Editing a nanobody against a helix-turn-helix protein

The target is a helix-turn-helix domain containing protein, or possibly one domain of it.

Target sequence: MSPQAQKLLKYLKKHKKIQPLEALKELGIYRLSARILDLRNDGISITTNRIQVKNRQKEICVVAEYKLEAR

Starting nanobody, numbered sequentially along the chain: QVQLQESGGGLVQAGGSLRLSCAASGTIFSDALMGWYRQAPGKERELVASIISGEPPAYADSVKGRFTISRDNAKNTVYLQMNSLKPEDTAVYYCAVEQVLPSDPLYYYLYWGQGTQVTVSS

Predicted complex (target, then binder):
Amino acid sequence: MSPQAQKLLKYLKKHKKIQPLEALKELGIYRLSARILDLRNDGISITTNRIQVKNRQKEICVVAEYKLEAR
Amino acid sequence: QVQLQESGGGLVQAGGSLRLSCAASGTIFSDALMGWYRQAPGKERELVASIISGEPPAYADSVKGRFTISRDNAKNTVYLQMNSLKPEDTAVYYCAVEQVLPSDPLYYYLYWGQGTQVTVSS
């Protein structure tokens, strides 16, 4: 498991979920979808939802939210 | 600077098919959401289909089984195949890209095409 994948797993265990902006800002992860695939390949159960968020211009964006699942 | 150009709209009879295309220029990052929205007169814009790398496509319930979104990475183009069209599918269809920028990680960036009209007659 790569160092970035290990950081992502630690973050998800603590916070349960993550979005692309958080991954970039908190973890320095530029390719979150690839790191999520790494965790899934290691047997970690992660679901993806598409959620609405407002950006700072008050525009509604749809983004991925990855959630760590129990088992 | 992402620019999006839709094409393929038009008039079609109910039960017919159309294929929309969205050519993108500029840098689109691997984690971008690329999608199709639509807006009918007097209604709010709604997301009808989207692609995120590493995930199955997602669809609004009203179009599931009838619409298929796909992406050609070599051409940097997103498609919407619309089958079994109904009058209620009549709308302006917009292509959108939603992404973070590593060089300016302040917020999500949202880019729109100009829209293409789809009209389904009964």

All structures and binding effects here are computed predictions, not measurements.

The first variant combines Glu55Asp in the binder's CDR2 with Glu98Asp in CDR3. Glu55 makes a salt bridge to the target's Arg40 and a hydrogen bond to its Thr48, while Glu98 lies against the target's Cys61 and Val62, bonding to the Val62 backbone. The predicted effect on target engagement is negligible, so the starting design remains the running best. Both aspartates preserve these contacts, which suggests that a shorter acid still reaches its partners.

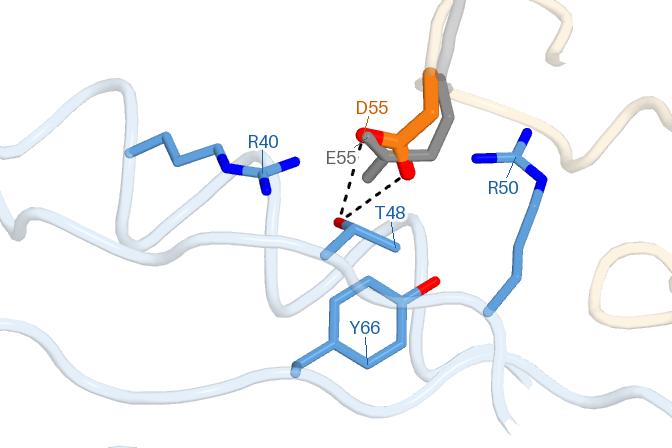
Glu55Asp beside the target's Arg40, Thr48, Arg50 and Tyr66, with the old side chain gray, the new one orange and target residues blue. In every panel, a dashed line is a polar contact in that particular model; the text follows the consensus of the predictions, so the two can differ.

Ser53Pro changes a CDR2 residue that only grazes the target's Ser33. Honestly, the mutant looks like a wash in the prediction, and it is set aside. Proline brushes the target's Ser33 and Tyr66, apparently too lightly to matter.

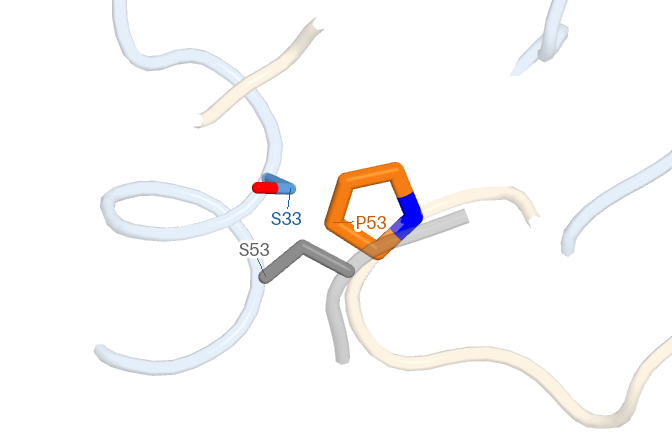
Ser53Pro near the target's Ser33.

Pro105Leu and Tyr108Leu come together in CDR3. Pro105 rests on the target's Leu24. Tyr108 touches the target's Pro20, Leu21, Val53 and Val63, and hydrogen bonds to its Gln19 and Leu21 backbone. As a result of the pair, much predicted affinity is lost, and both are dropped. The binder has no reliable placement. Losing the tyrosine's ring and hydroxyl is a plausible cause, though the edits cannot be separated.

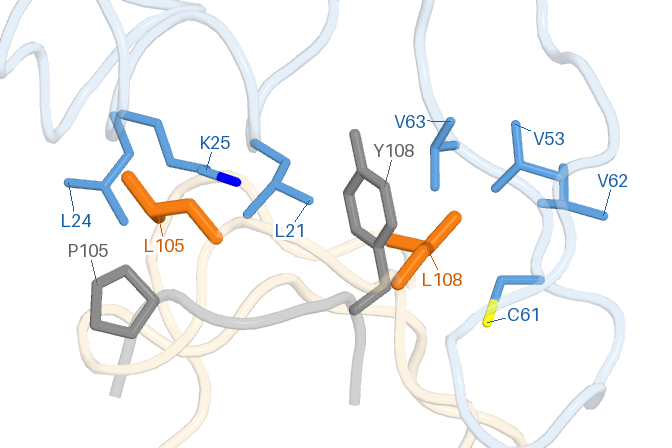
Tyr108Leu and Pro105Leu, laid onto the earlier pose, near the target's Leu21, Leu24, Val53 and Val63.

Next are Leu33Tyr in CDR1, where leucine contacts the target's Val62, and Glu98Gln, at the acid bonded to that valine's backbone. Modelled engagement is reduced relative to the running best, which stands. Tyr33 still meets the target's Val62, and Gln98 keeps the backbone bond but no longer nestles against the valine. The binder's Asp31 also loses packing with the target's Leu32, and its Tyr108 loses the bond to the target's Gln19. The larger ring may shift the fit, but either edit could be responsible.

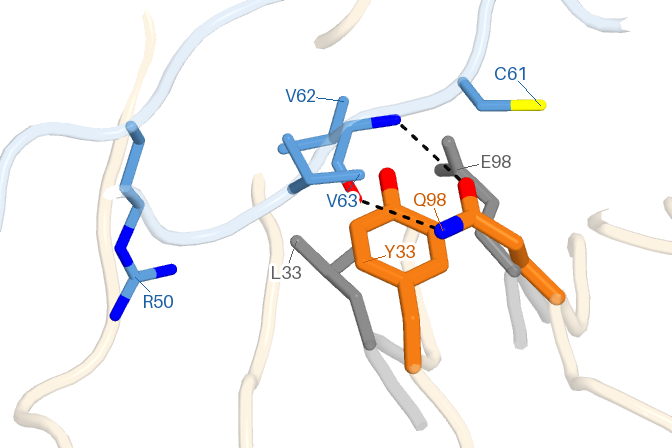
Glu98Gln and Leu33Tyr around the target's Cys61, Val62 and Val63.

Ile52Trp replaces a CDR2 side chain seated against the target's Arg50 and Ala64. This mutant looks like a big step backward in the prediction and is discarded. No trustworthy pose emerges, probably because an indole is too bulky for the space against the target's strands.

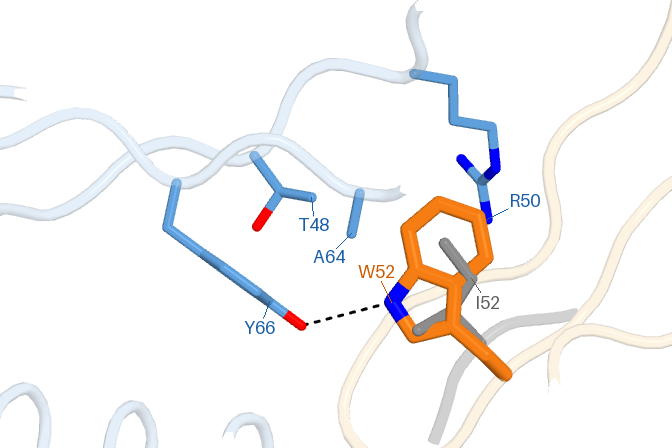
Ile52Trp beside the target's Thr48, Arg50, Ala64 and Tyr66.

Ile52Phe edits the same site, together with Pro56Asn at a CDR2 proline whose backbone hydrogen bonds to the target's Arg50. With these edits, computed affinity falls sharply, and neither is kept. The pose is again uncertain. That fits a dislike of aromatic bulk at binder position 52, although removing the proline could also loosen the loop.

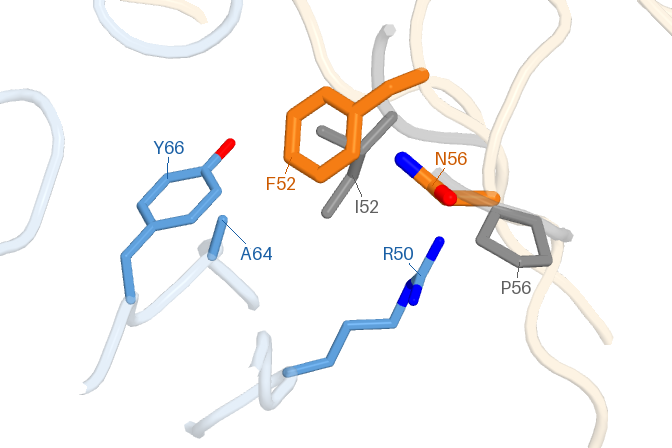
Ile52Phe and Pro56Asn, laid onto the earlier pose, near the target's Arg50, Ala64 and Tyr66.

Leu106Phe alters a CDR3 residue in only glancing contact with the target's Leu21. Predicted engagement is greatly reduced, so leucine stays. The complex cannot be placed with confidence, and so slight an original contact does not explain why.

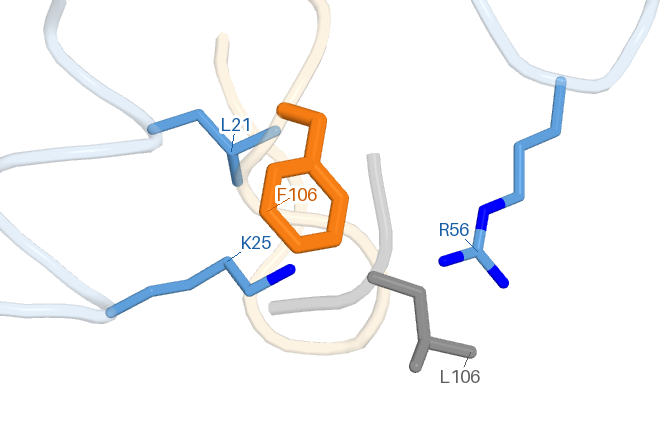
Leu106Phe, laid onto the earlier pose, near the target's Leu21, Lys25 and Arg56.

Tyr107His is paired with Tyr108Leu. The binder's Tyr107 leans on the target's Arg56, while its Tyr108 spans the hydrophobic patch around the target's Leu21. The double mutant looks like a major setback in the model and is left behind. It has no dependable pose. Both variants carrying Leu108 have now fared badly, which casts suspicion on that edit without isolating it.

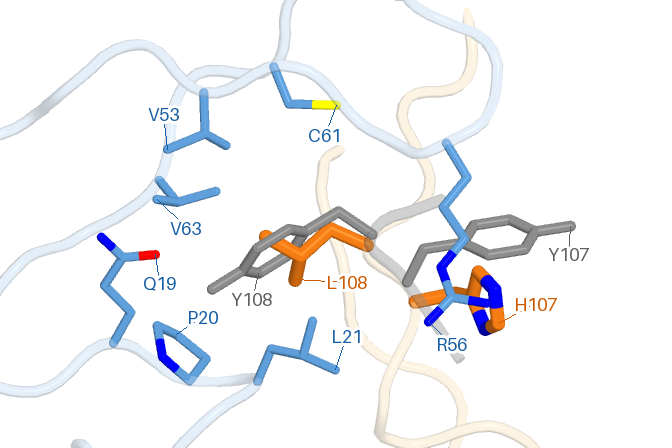
Tyr108Leu and Tyr107His, laid onto the earlier pose, near the target's Gln19, Leu21, Val53 and Arg56.

Tyr107Leu, on its own, replaces the ring lying against the target's Arg56. As a result, predicted affinity drops steeply, and the starting design remains the running best. No convincing complex is found. A purely aliphatic side chain may be a poor partner for this polar target loop.

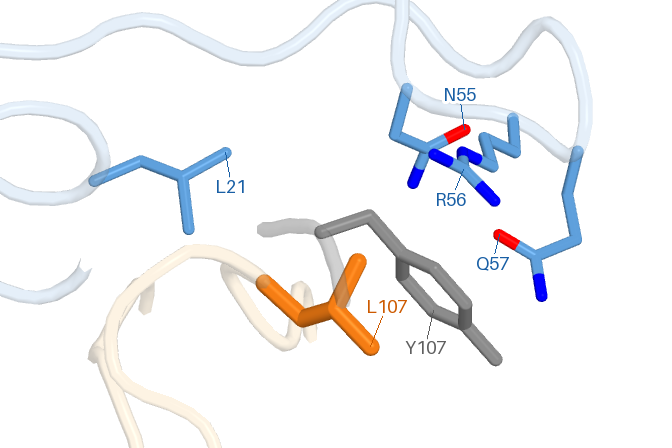
Tyr107Leu, laid onto the earlier pose, near the target's Asn55, Arg56 and Gln57.

Ser30Arg in CDR1 comes with Tyr109Glu in CDR3. Ser30 just brushes the target's Arg31, and Tyr109 has no consistent target contact. Predicted engagement is improved, and this variant becomes the running best. Arg30 lies against the target's Arg31 despite their like charges, Glu109 makes no lasting contact, and the binder's Pro102 picks up the target's Leu24. Arginines can stack, and an added acid could suit this basic target, but the contacts do not establish which edit helps.

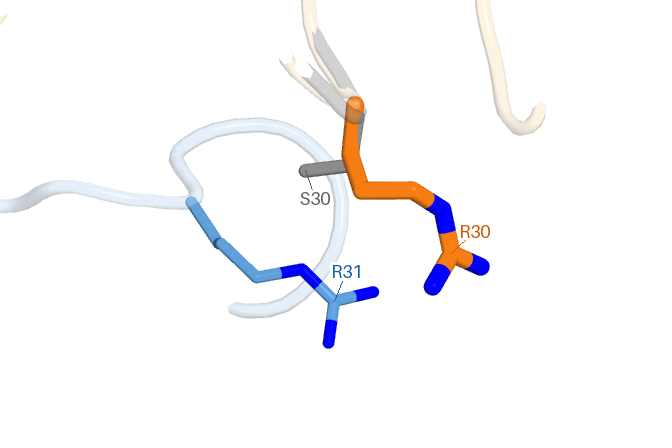
Ser30Arg beside the target's Arg31.

Ile51Leu, at a CDR2 residue that skims the target's Arg50, is combined with Tyr108Met, at the ring against the target's Leu21. Honestly, this looks like a long step backward in the prediction, and both edits are dropped. Leu51 remains marginal. Met108 touches the target's Cys61 and Val63 and makes a backbone bond to its Asn55, but gives up its Gln19, Leu21 and Val53. The binder's Val100 and Pro102 also leave the target's Leu24. The likeliest reading is that methionine cannot replace the tyrosine's combined packing and hydrogen bonding.

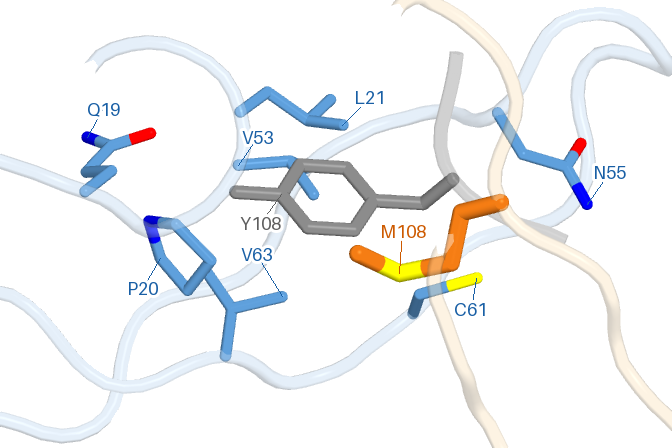
Tyr108Met among the target's Gln19, Leu21, Val53, Asn55, Cys61 and Val63.

Tyr107Asn returns to the binder's ring on the target's Arg56. As a result of this edit, predicted affinity is gained, and Asn107 joins the running best. Asparagine keeps that contact and adds hydrogen bonds to the target's Arg56 backbone and Gln57. The binder's Pro105 now meets the target's Arg56, and its Leu106 settles against the target's Leu21 and Leu24. In exchange, the binder's Val100 and Pro102 release the target's Leu24, and its Asp31 loses packing with the target's Leu32. A compact amide probably suits this loop by offering bonds that leucine cannot.

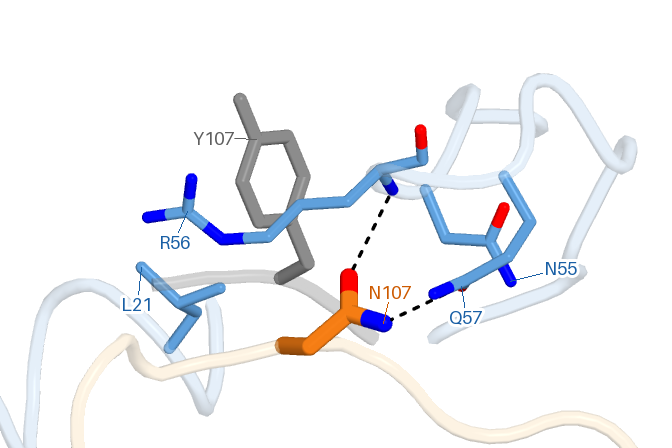
Tyr107Asn beside the target's Asn55, Arg56 and Gln57.

Glu55Ile removes the CDR2 acid that engages the target's Arg40 and Thr48. Modelled engagement is strongly reduced, so glutamate stays. Isoleucine still touches the target's Thr48 but forms neither the salt bridge nor the hydrogen bond. The binder's Ile52 also slips off the target's Arg50, and its Leu106 off the target's Leu21. Since aspartate was tolerated, the carboxylate seems to matter more than side-chain length.

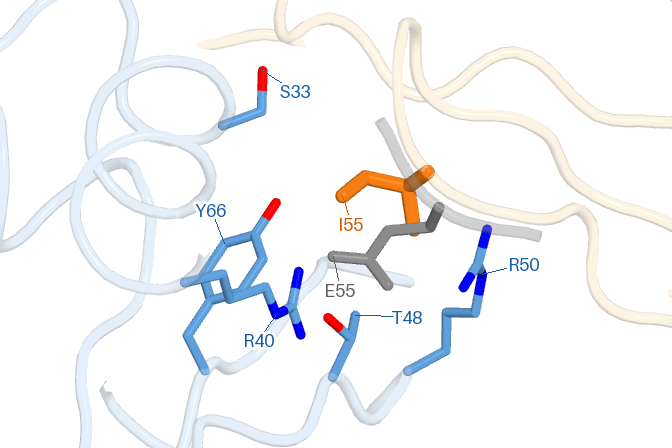
Glu55Ile near the target's Arg40, Thr48 and Arg50.

Glu98Ile and Pro105Gly both fall in CDR3, where Glu98 contacts the target's Cys61 and Val62 and Pro105 now rests on its Arg56. The mutant looks like an improvement in the prediction and becomes the running best. Ile98 gives up the bond to the target's Val62 backbone but keeps both packing contacts, while Gly105 hardly reaches the target's Arg56. A hydrophobic side chain may suit that strand better than a charge, or glycine may let the loop relax.

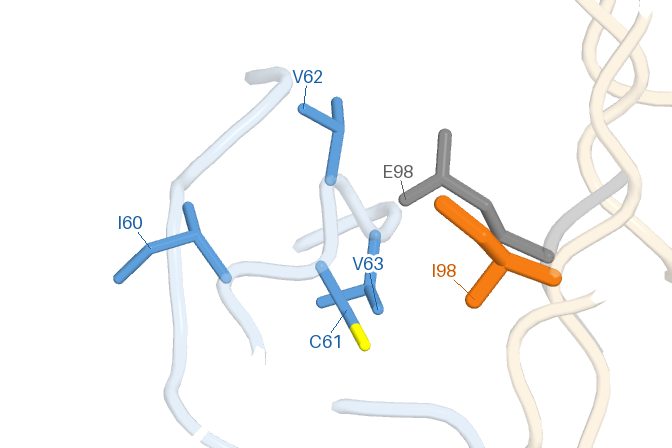
Glu98Ile against the target's Ile60, Cys61, Val62 and Val63.

Phe29Ile in CDR1 accompanies Pro57Tyr in CDR2. Phe29 lies against the target's Tyr30, and Pro57 only grazes its Arg50. With this pair, much computed affinity is lost, and neither edit is kept. The binding pose becomes unreliable, perhaps through a lost aromatic contact or a less rigid CDR2.

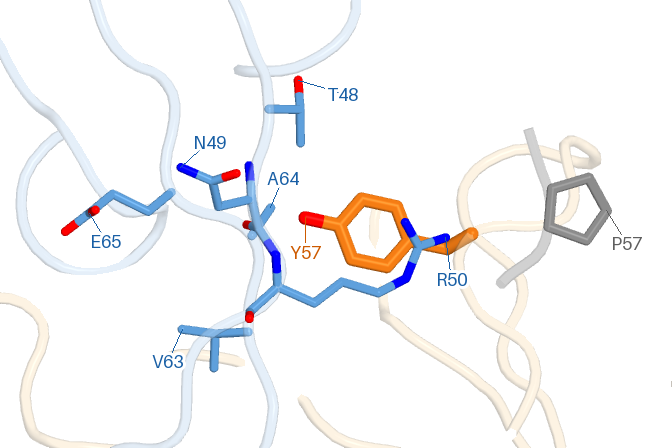
Pro57Tyr, laid onto the earlier pose, near the target's Thr48, Arg50 and Ala64.

Val100Pro and Asn107Arg change the CDR3 valine touching the target's Pro20 and Leu21 and the asparagine bonded to its Arg56 and Gln57. Predicted engagement is reduced, and the running best stands. Pro100 retains the valine's contacts, but Arg107 loses both hydrogen bonds and brings positive charge close to the target's Arg56. The binder's Leu106, Tyr108 and Leu110 also lose interactions with the target's Arg56, Pro20 and Cys61, respectively. The arginine is the more obvious suspect, though proline could distort the loop.

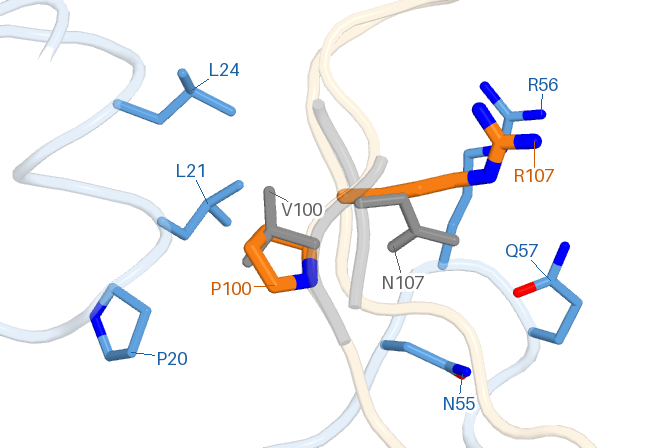
Asn107Arg and Val100Pro near the target's Pro20, Leu21, Arg56 and Gln57.

Ser53Asn revisits the CDR2 serine near the target's Ser33, alongside Leu110Ile in CDR3, where leucine contacts the target's Glu59 and Cys61. Honestly, the prediction looks like a wash, and the edits are not carried forward. Asn53 adds a hydrogen bond to the target's Ser33, and Ile110 keeps the leucine's contacts. The new bond may merely replace one to water.

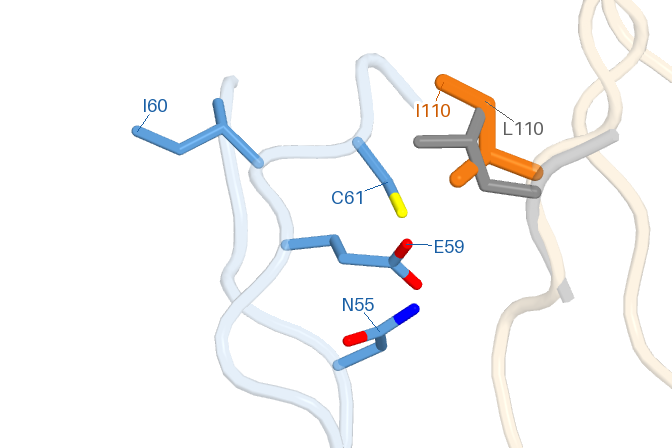
Leu110Ile beside the target's Glu59, Ile60 and Cys61.

Gly54Pro alters a CDR2 glycine at the fringe of the target's Arg40. As a result, predicted affinity is lost, and glycine stays. Proline only skims the target's Ser33, so the contacts explain little. The loop may need a backbone conformation that proline cannot adopt.

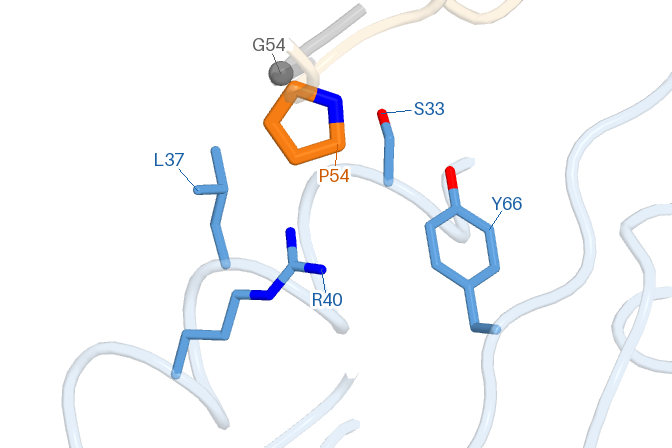
Gly54Pro near the target's Ser33, Leu37, Arg40 and Tyr66.

Arg30Ser and Ile98Glu restore two starting residues, replacing the arginine against the target's Arg31 and the isoleucine on its Cys61 and Val62. Modelled engagement is reduced, so both reversions are dropped. Ser30 hydrogen bonds to the target's Arg31, and Glu98 regains the bond to its Val62 backbone. Evidently these bonds do not make up for what is removed. At least one of Arg30 and Ile98 seems to contribute, but we cannot say which.

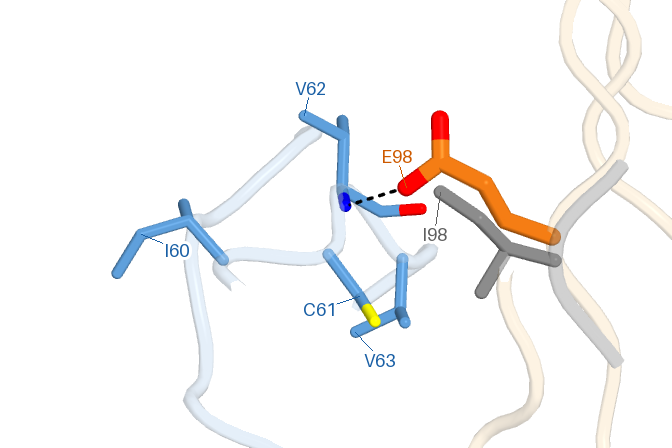
Ile98Glu against the target's Ile60, Cys61, Val62 and Val63.

The overall best carries Ser30Arg, Glu98Ile, Pro105Gly, Tyr107Asn and Tyr109Glu. It is predicted to bind far better than the start, with a confidently modelled interface.

Final sequence: QVQLQESGGGLVQAGGSLRLSCAASGTIFRDALMGWYRQAPGKERELVASIISGEPPAYADSVKGRFTISRDNAKNTVYLQMNSLKPEDTAVYYCAVIQVLPSDGLNYELYWGQGTQVTVSS

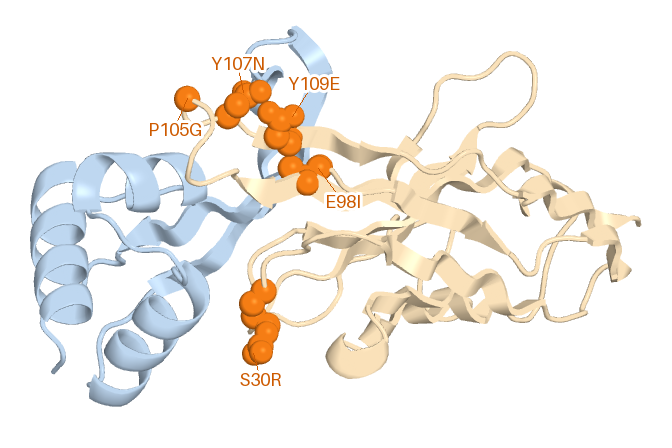
The final complex, with the target pale blue, the binder pale orange and side chains that differ from the start as orange spheres.

In CDR3, the predictions favor tyrosine at binder position 108, covering the target's Pro20, Leu21, Val53 and Val63 and bonding to its Gln19. They favor a small amide at 107 for the target's Arg56 and Gln57, with aliphatic residues at 98, 100, 106 and 110 along the neighboring strand and helix. In CDR2, they favor an acid at 55 for the target's Arg40 and a modest hydrophobic side chain at 52 against its Arg50 and Ala64, while 53 is permissive. In CDR1, the best design keeps Phe29, Arg30 and Asp31 along the target's Tyr30 to Ser33, and Leu33 on its Val62, though none was edited alone.

The predictions disfavor aromatic bulk at binder positions 52 and 106, proline at 54, isoleucine at 55 and leucine at 107. On the weaker evidence of paired edits, they also argue against arginine at 107 and against giving up the tyrosine at 108.